Biochemist: What surface of the target does the binder cover?

Structural biologist: A patch of mostly β-strands, with charged and nonpolar side chains, on a bacterial SRPBCC family protein. The binder is a nanobody.

Biochemist: Here is the target: MRDFHITRQIGAPVEAAWSVLADIDHWPEWTKSVKRVESLSQQPYGVGSRVRVHQPRLRPAVWEVRDWQPSRRFVWQSGVPGLNIVADHVLEPNEHGCMAALHLRYDGPLGAVVGILGKRITTRYLAFEADGLKARAEAAQ

And the starting nanobody: DVQLQASGGGSVQAGGSLRLSCVASQNISIFFGVGWYRQVPGSQRERVALIIADRTLYAGSVEGRFTISRDNAKNSIYLQMNNLKPEDSAVYYCRALNYGDYWGQGTQVTVSS

Computed backbone of the complex, before any changes:
């Protein structure tokens, strides 16, 4: 198993959800999956921005932004030799606010093994992120 | 890099049906999202149908008449369009999300009364 995803309907406009999601420096305030972040690039965030992310029970990892579409999507990537990790964050506006769709994939020769062994923590951390995003975006309404 | 080739457009009378096809240059079984969008000159491209993270979304104007599907064995994404109306006339674009954001070249659909 290499791919993990979650969706949540957010009762807030896509711009409100984006202001929460794109504010990477404050992720520890709303998702239990992140303890601390360190920005390694000049702001504003965009393609090429690098961030060291500290997560419970995981080694710190550097993530690099690969795609940045305000109010719609961002993608960032991390990894070590033999393992490439890609996280995709999509916001789709709809008649009830917006839907968040989060996707994480383990690529490379080690990808399947890491995905199998890390299934439980990966699924839990995606849920923390999706639920935290929903709660924070809706609270700002 | 993913290349998408859309086909199946054409002219049809109102009430008719068309099936659009979009063939991808890579295995679509790993795509996070696949969809169909349409554009009339002078307007923004609008979402018609999108499969994303195992959810399927339709524009309200096409719900019940259009069906998106994917065939992983053929690396293909389809839009079955039934009970077509003149307001469905547009250029239809397929879209794929696989770490990048890729678009087909478009296929024209023209519905006459």
């Amino acid at each position: 198993m290499r791919d993990f995803h979650i969706t949540r309907q957010i009762g807030a406009p896509v711009e409100a959800a984006w202001s929460v999601l794109a504010d990477i420096d404050h992720w520890p305030e709303w998702t239990k999956s992140v303890k601390r972040v360190e920005s390694l690039s000049q702001q504003p965030y965009g393609v090429g921005s690098r961030v060291r992310v500290h997560q419970p029970r995981l080694r710190p990892a550097v993530w690099e932004v690969r795609d940045w579409q305000p109010s719609r999507r961002f993608v960032w990537q991390s990894g070590v030799p033999g393992l490439n990790i890609v996280a995709d964050h999509v916001l789709e506006p709809n008649e009830h606010g917006c839907m968040a769709a989060l996707h994480l994939r383990y690529d490379g020769p080690l990808g399947a093994v890491v995905g199998i062994l890390g299934k439980r923590i990966t699924t839990r951390y995606l849920a923390f992120e999706a639920d935290g995003l929903k709660a924070r975006a809706e609270a700002a309404q | 890099d993913v290349q998408l080739q859309a086909s199946g457009g054409g002219s049809v009378q109102a009430g008719g049906s068309l099936r659009l096809s979009c063939v991808a240059s890579q295995n679509i079984s790993i795509f996070f999202g696949v969809g169909w969008y349409r554009q009339v000159p002078g307007s923004q491209r609008e979402r018609v149908a999108l499969i994303i993270a195992d959810r399927t979304l339709y524009a309200g104007s096409v719900e019940g008449r259009f069906t998106i599907s994917r065939d992983n064995a053929k690396n293909s994404i389809y839009l079955q369009m039934n009970n077509l109306k003149p307001e469905d006339s547009a250029v239809y674009y397929c879209r794929a999300l696989n770490y990048g954001d890729y678009w087909g070249q478009g296929t024209q659909v023209t519905v006459s009364s």

Structural biologist: Numbering runs sequentially along each chain, without an antibody scheme. Every structure and effect on binding here is computed, not measured. Each variant is compared with the reference, the best design so far.

Biochemist: What does L97M do in CDR3, where the binder's Leu97 grazes target Arg73?

Structural biologist: It is predicted to be tolerated, without gain, so leucine stays. Methionine, similarly nonpolar, makes the same glancing contact.

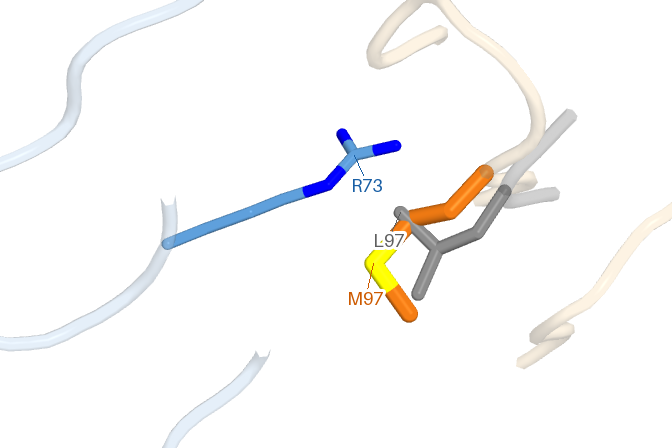
L97M beside Arg73, with the old side chain gray, the new one orange and target residues blue. In every panel, a dashed line is a polar contact in that particular model; the text goes by what most predictions agree on, which may be fewer bonds.

Biochemist: In CDR2, Ala53 rests against target His5. What about A53Y?

Structural biologist: That ranks far worse, with no reliable binding pose. The ring probably has no room there.

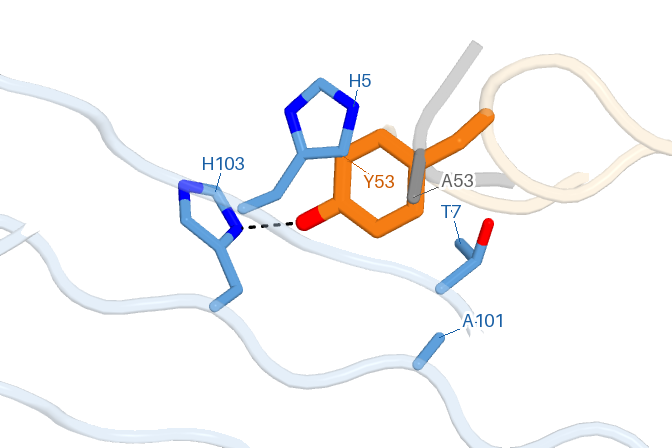
A53Y with target His5, Thr7, Ala101 and His103.

Biochemist: And D54L? Asp54 also lies against target His5.

Structural biologist: Computed binding goes down sharply, and the nanobody cannot be placed with confidence. The site may need a short, polar side chain.

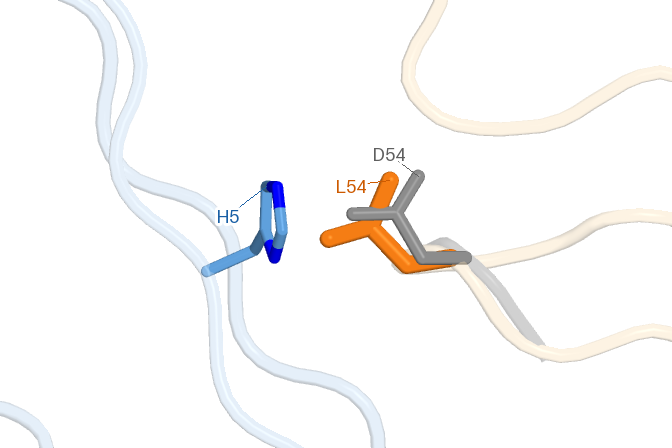
D54L with target His5.

Biochemist: What does L97S make of that light contact with target Arg73?

Structural biologist: It is predicted to be very damaging, leaving no dependable pose. So faint a contact hardly explains that; perhaps the bulk of leucine or methionine supports CDR3 itself.

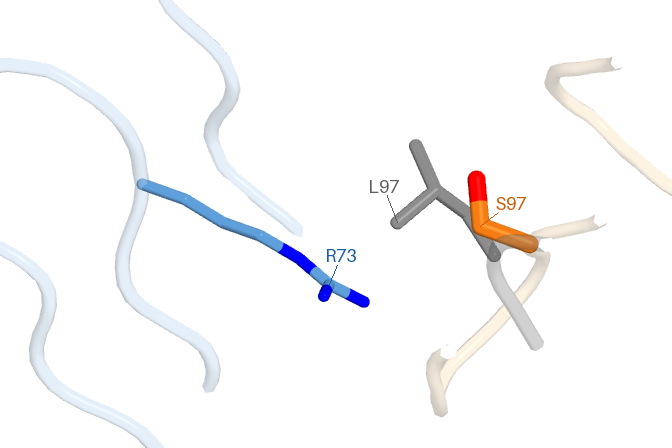
L97S with target Arg73.

Biochemist: Tyr99 in CDR3 packs against target Val86 and Arg105, and hydrogen-bonds to Arg105 and, through its backbone, Arg73. What happens with Y99F?

Structural biologist: Predicted binding is improved, and this becomes the reference. The hydrogen bond to Arg105 goes, but the ring keeps its other contacts and adds target Ala87, Asp88 and His103. Without the hydroxyl, it probably settles more snugly. Binder Phe32 also trades target Asp88 for His5.

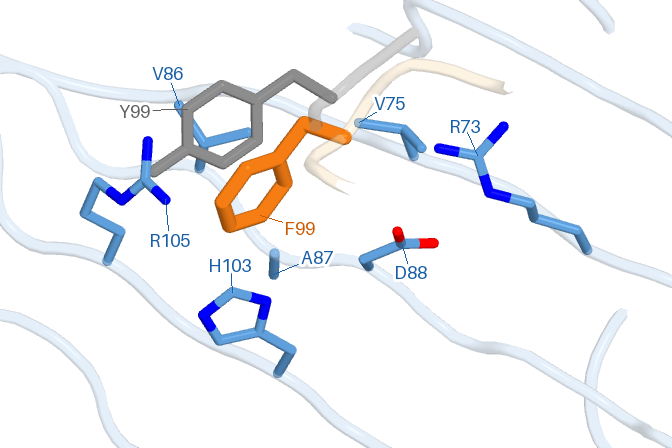
Y99F with target Arg73, Val86, Ala87, Asp88, His103 and Arg105.

Biochemist: Asp54 now hydrogen-bonds to target Thr7 besides touching His5. How does D54M fare?

Structural biologist: It ranks much worse. Methionine finds no lasting contact with the target. Like leucine, it cannot replace the carboxylate's hydrogen bonding, which may explain both results.

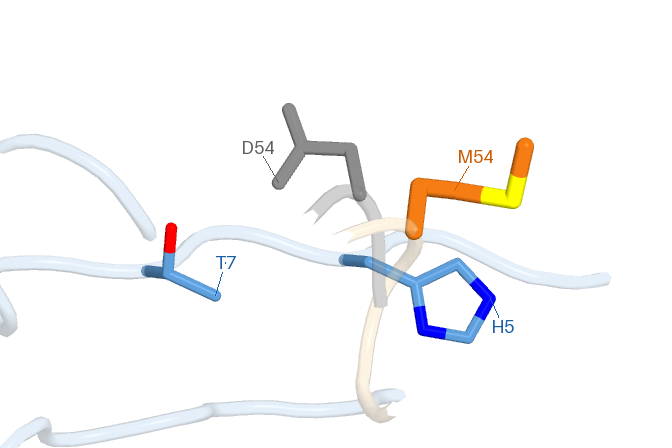
D54M with target His5 and Thr7.

Biochemist: And F99W, at the ring lying across target Val86 through Asp88, His103 and Arg105?

Structural biologist: It is predicted to impair binding. Tryptophan keeps most contacts but loses Ala87, while binder Asn98 gains a backbone hydrogen bond to target Arg73. The larger ring presumably fits less well.

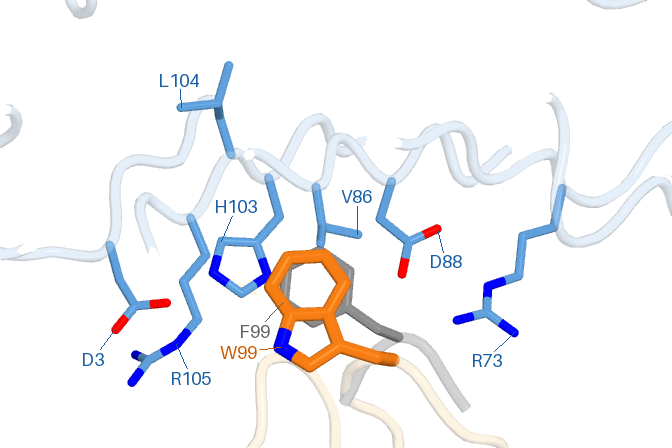
F99W with target Arg73, Val86, Asp88, His103 and Arg105.

Biochemist: Leu57 in CDR2 leans on target Met99. What about L57V?

Structural biologist: Predicted binding is reduced. Valine only brushes Met99, probably because it is too short.

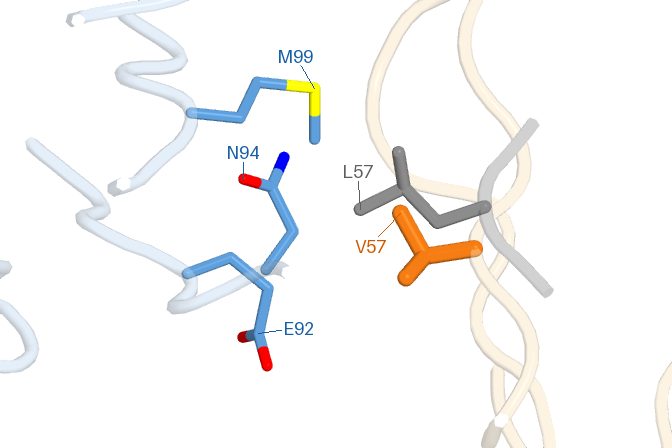
L57V with target Glu92, Asn94 and Met99.

Biochemist: What does A53I do, where alanine meets target His5?

Structural biologist: It is predicted to be severely damaging. Isoleucine reaches target Thr7 and Ala101 as well, while binder Phe32 leaves Ala101 for Asp88. As with tyrosine, I suspect crowding.

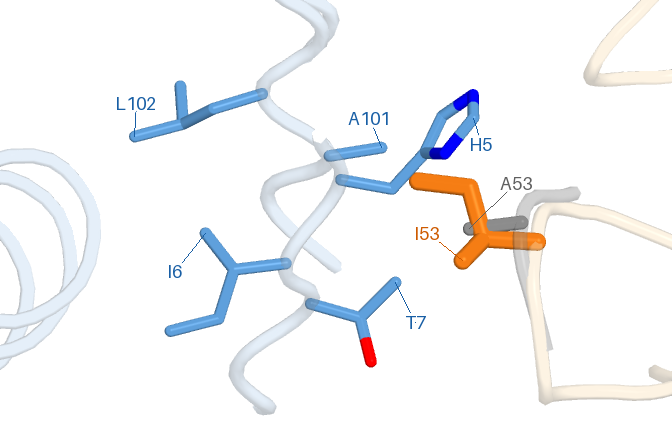
A53I with target His5, Thr7 and Ala101.

Biochemist: And A53G, at that same contact with His5?

Structural biologist: Predicted binding is essentially unchanged, so alanine remains. Glycine skims target His5 and Thr7, and binder Phe99 picks up target Leu104. Being small seems to matter more than the methyl group does.

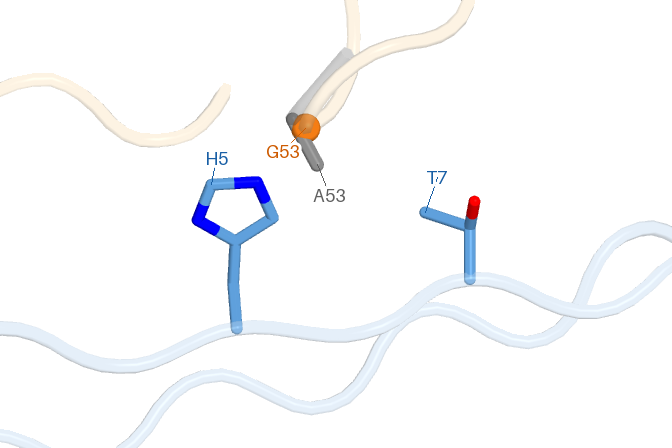
A53G with target His5 and Thr7.

Biochemist: Arg55 in CDR2 lies against target Thr7 and Met99. How does R55L compare?

Structural biologist: Computed binding goes down. Leucine touches both residues too, and binder Asp54 loses its hydrogen bond to Thr7. The contacts leave the cause uncertain, but a long, charged side chain may suit this spot better.

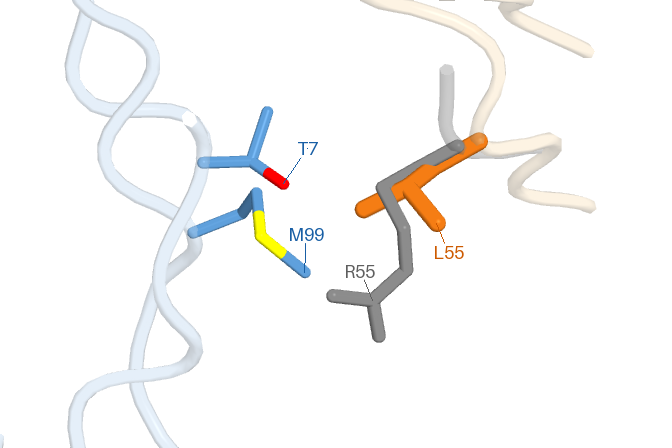
R55L with target Thr7 and Met99.

Biochemist: Tyr58 in CDR2 has no stable contact with the target. What about Y58E?

Structural biologist: It ranks about level and is not kept. Glutamate makes no lasting contact either, so the position probably lies outside the interface.

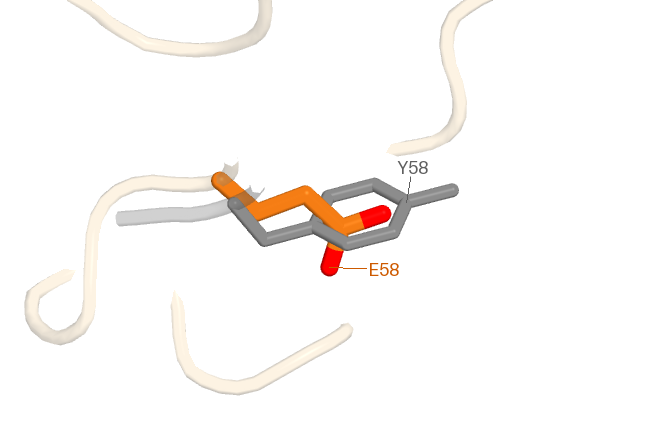
Y58E, with no target residue near enough to be drawn.

Biochemist: In CDR1, Phe32 covers target His5, Ala101, Leu102 and His103. What does F32P do?

Structural biologist: That variant ranks worse. Proline keeps only His103, and binder Phe99 loses its backbone hydrogen bond to target Arg73. Proline may constrain the loop while offering no polar interaction in return for the lost packing.

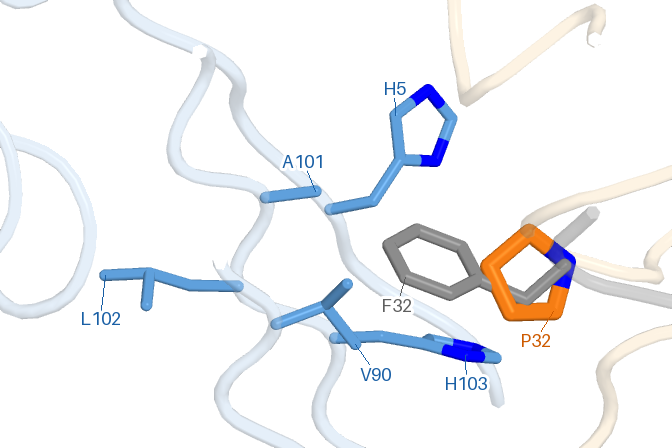
F32P with target His5, Ala101, Leu102 and His103.

Biochemist: Ile30, also in CDR1, makes a backbone hydrogen bond to target Arg105. And I30R?

Structural biologist: The change is predicted to be advantageous and joins Y99F in the reference. Arginine keeps that bond and forms a salt bridge with target Asp3, which apparently outweighs the nearby positive charges of target Arg2 and Arg105. Binder Leu97 also sits more firmly on target Arg73.

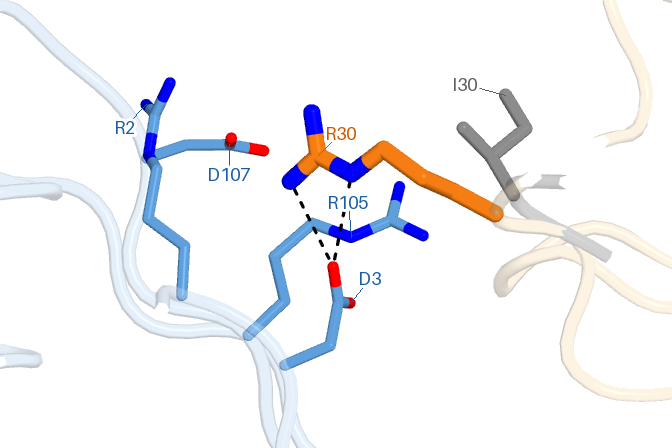
I30R with target Arg2, Asp3, Arg105 and Asp107.

Biochemist: Leu50 in CDR2 packs against target Glu92. What about L50H?

Structural biologist: Predicted binding is greatly reduced. Histidine still meets Glu92, but binder Ile52 shifts from target Val90 and Ala101 to Glu92 and Met99. The polar ring may disturb that neighboring nonpolar fit.

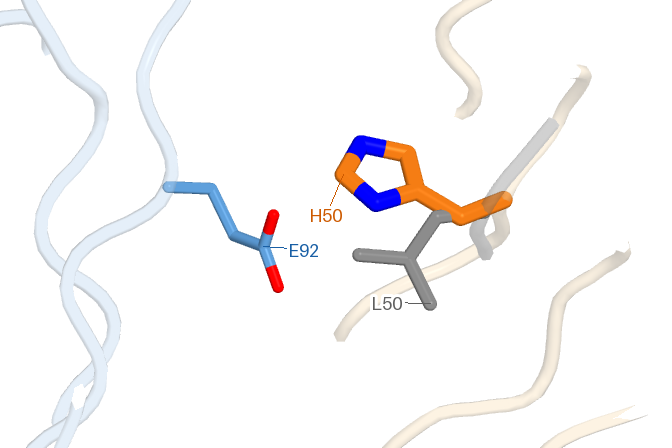
L50H with target Glu92.

Biochemist: How does R55K fare, where arginine touches target Thr7 and Met99?

Structural biologist: It is predicted to be tolerated, with no advantage, so arginine stays. Lysine keeps both contacts. Binder Asp54 again loses its bond to Thr7, so that loss alone cannot explain the leucine result. Length or positive charge is the likelier need.

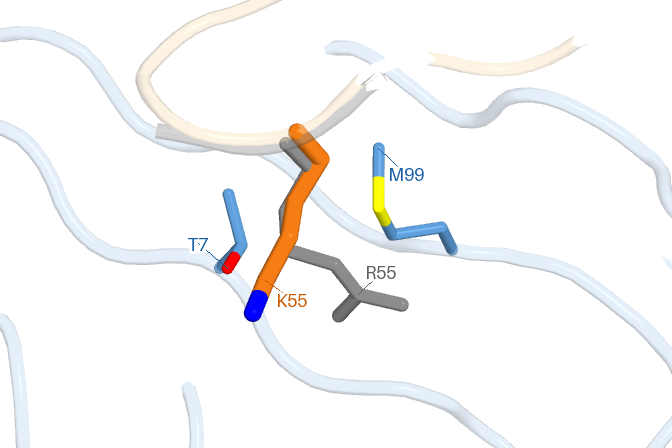
R55K with target Thr7 and Met99.

Biochemist: Phe32 now spans target His5, Val90, Ala101, Leu102 and His103. What happens with F32T?

Structural biologist: Computed binding goes up, making this the reference. Threonine touches only His103 but hydrogen-bonds to it. Binder Arg30 gains a salt bridge to target Asp107, and binder Phe99 reaches target Val75, although Leu97's packing and Phe99's backbone bond with target Arg73 are lost. Proline also shed the aromatic packing, so threonine's hydrogen bond or freer backbone may make the difference.

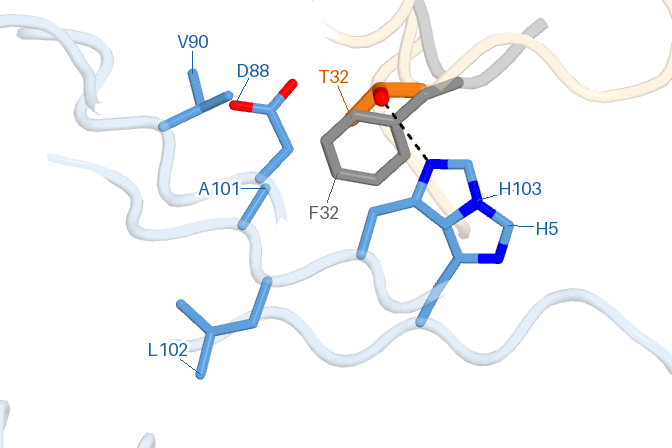
F32T with target His5, Val90, Ala101, Leu102 and His103.

Biochemist: Which design is best overall?

Structural biologist: The one carrying I30R/F32T/Y99F. It ranks far better than the start and has a confidently predicted interface, though whether it really binds is unknown.

Its sequence is: DVQLQASGGGSVQAGGSLRLSCVASQNISRFTGVGWYRQVPGSQRERVALIIADRTLYAGSVEGRFTISRDNAKNSIYLQMNNLKPEDSAVYYCRALNFGDYWGQGTQVTVSS

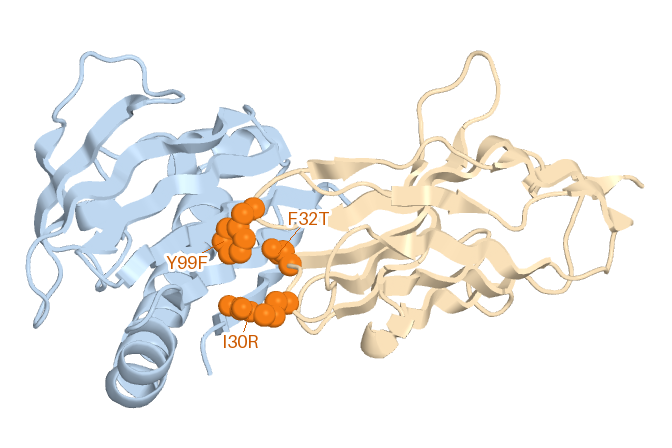
The final complex, with the target pale blue, the binder pale orange and side chains that differ from the start as orange spheres.

Biochemist: So what does this target want from a binder?

Structural biologist: The predictions favor phenylalanine at binder position 99, spread over target Val75, Val86 through Asp88, His103 and Arg105. In CDR1 they favor arginine at 30, pairing with target Asp3 and Asp107, and threonine at 32, hydrogen-bonding to target His103.

In CDR2 they favor leucine at 50 and 57, alanine or glycine at 53 against target His5, aspartate at 54, and arginine or lysine at 55 beside target Thr7. Position 97 suits leucine or methionine. Binder Ile52 covers target Val90 and Ala101, while binder Tyr37, Arg47 and Arg95 make polar contacts with target Glu92, though no variant tests those positions.

The predictions argue most strongly against bulk at 53, nonpolar replacements at 54, histidine at 50 and serine at 97. They also disfavor proline at 32, leucine at 55, valine at 57 and tryptophan at 99.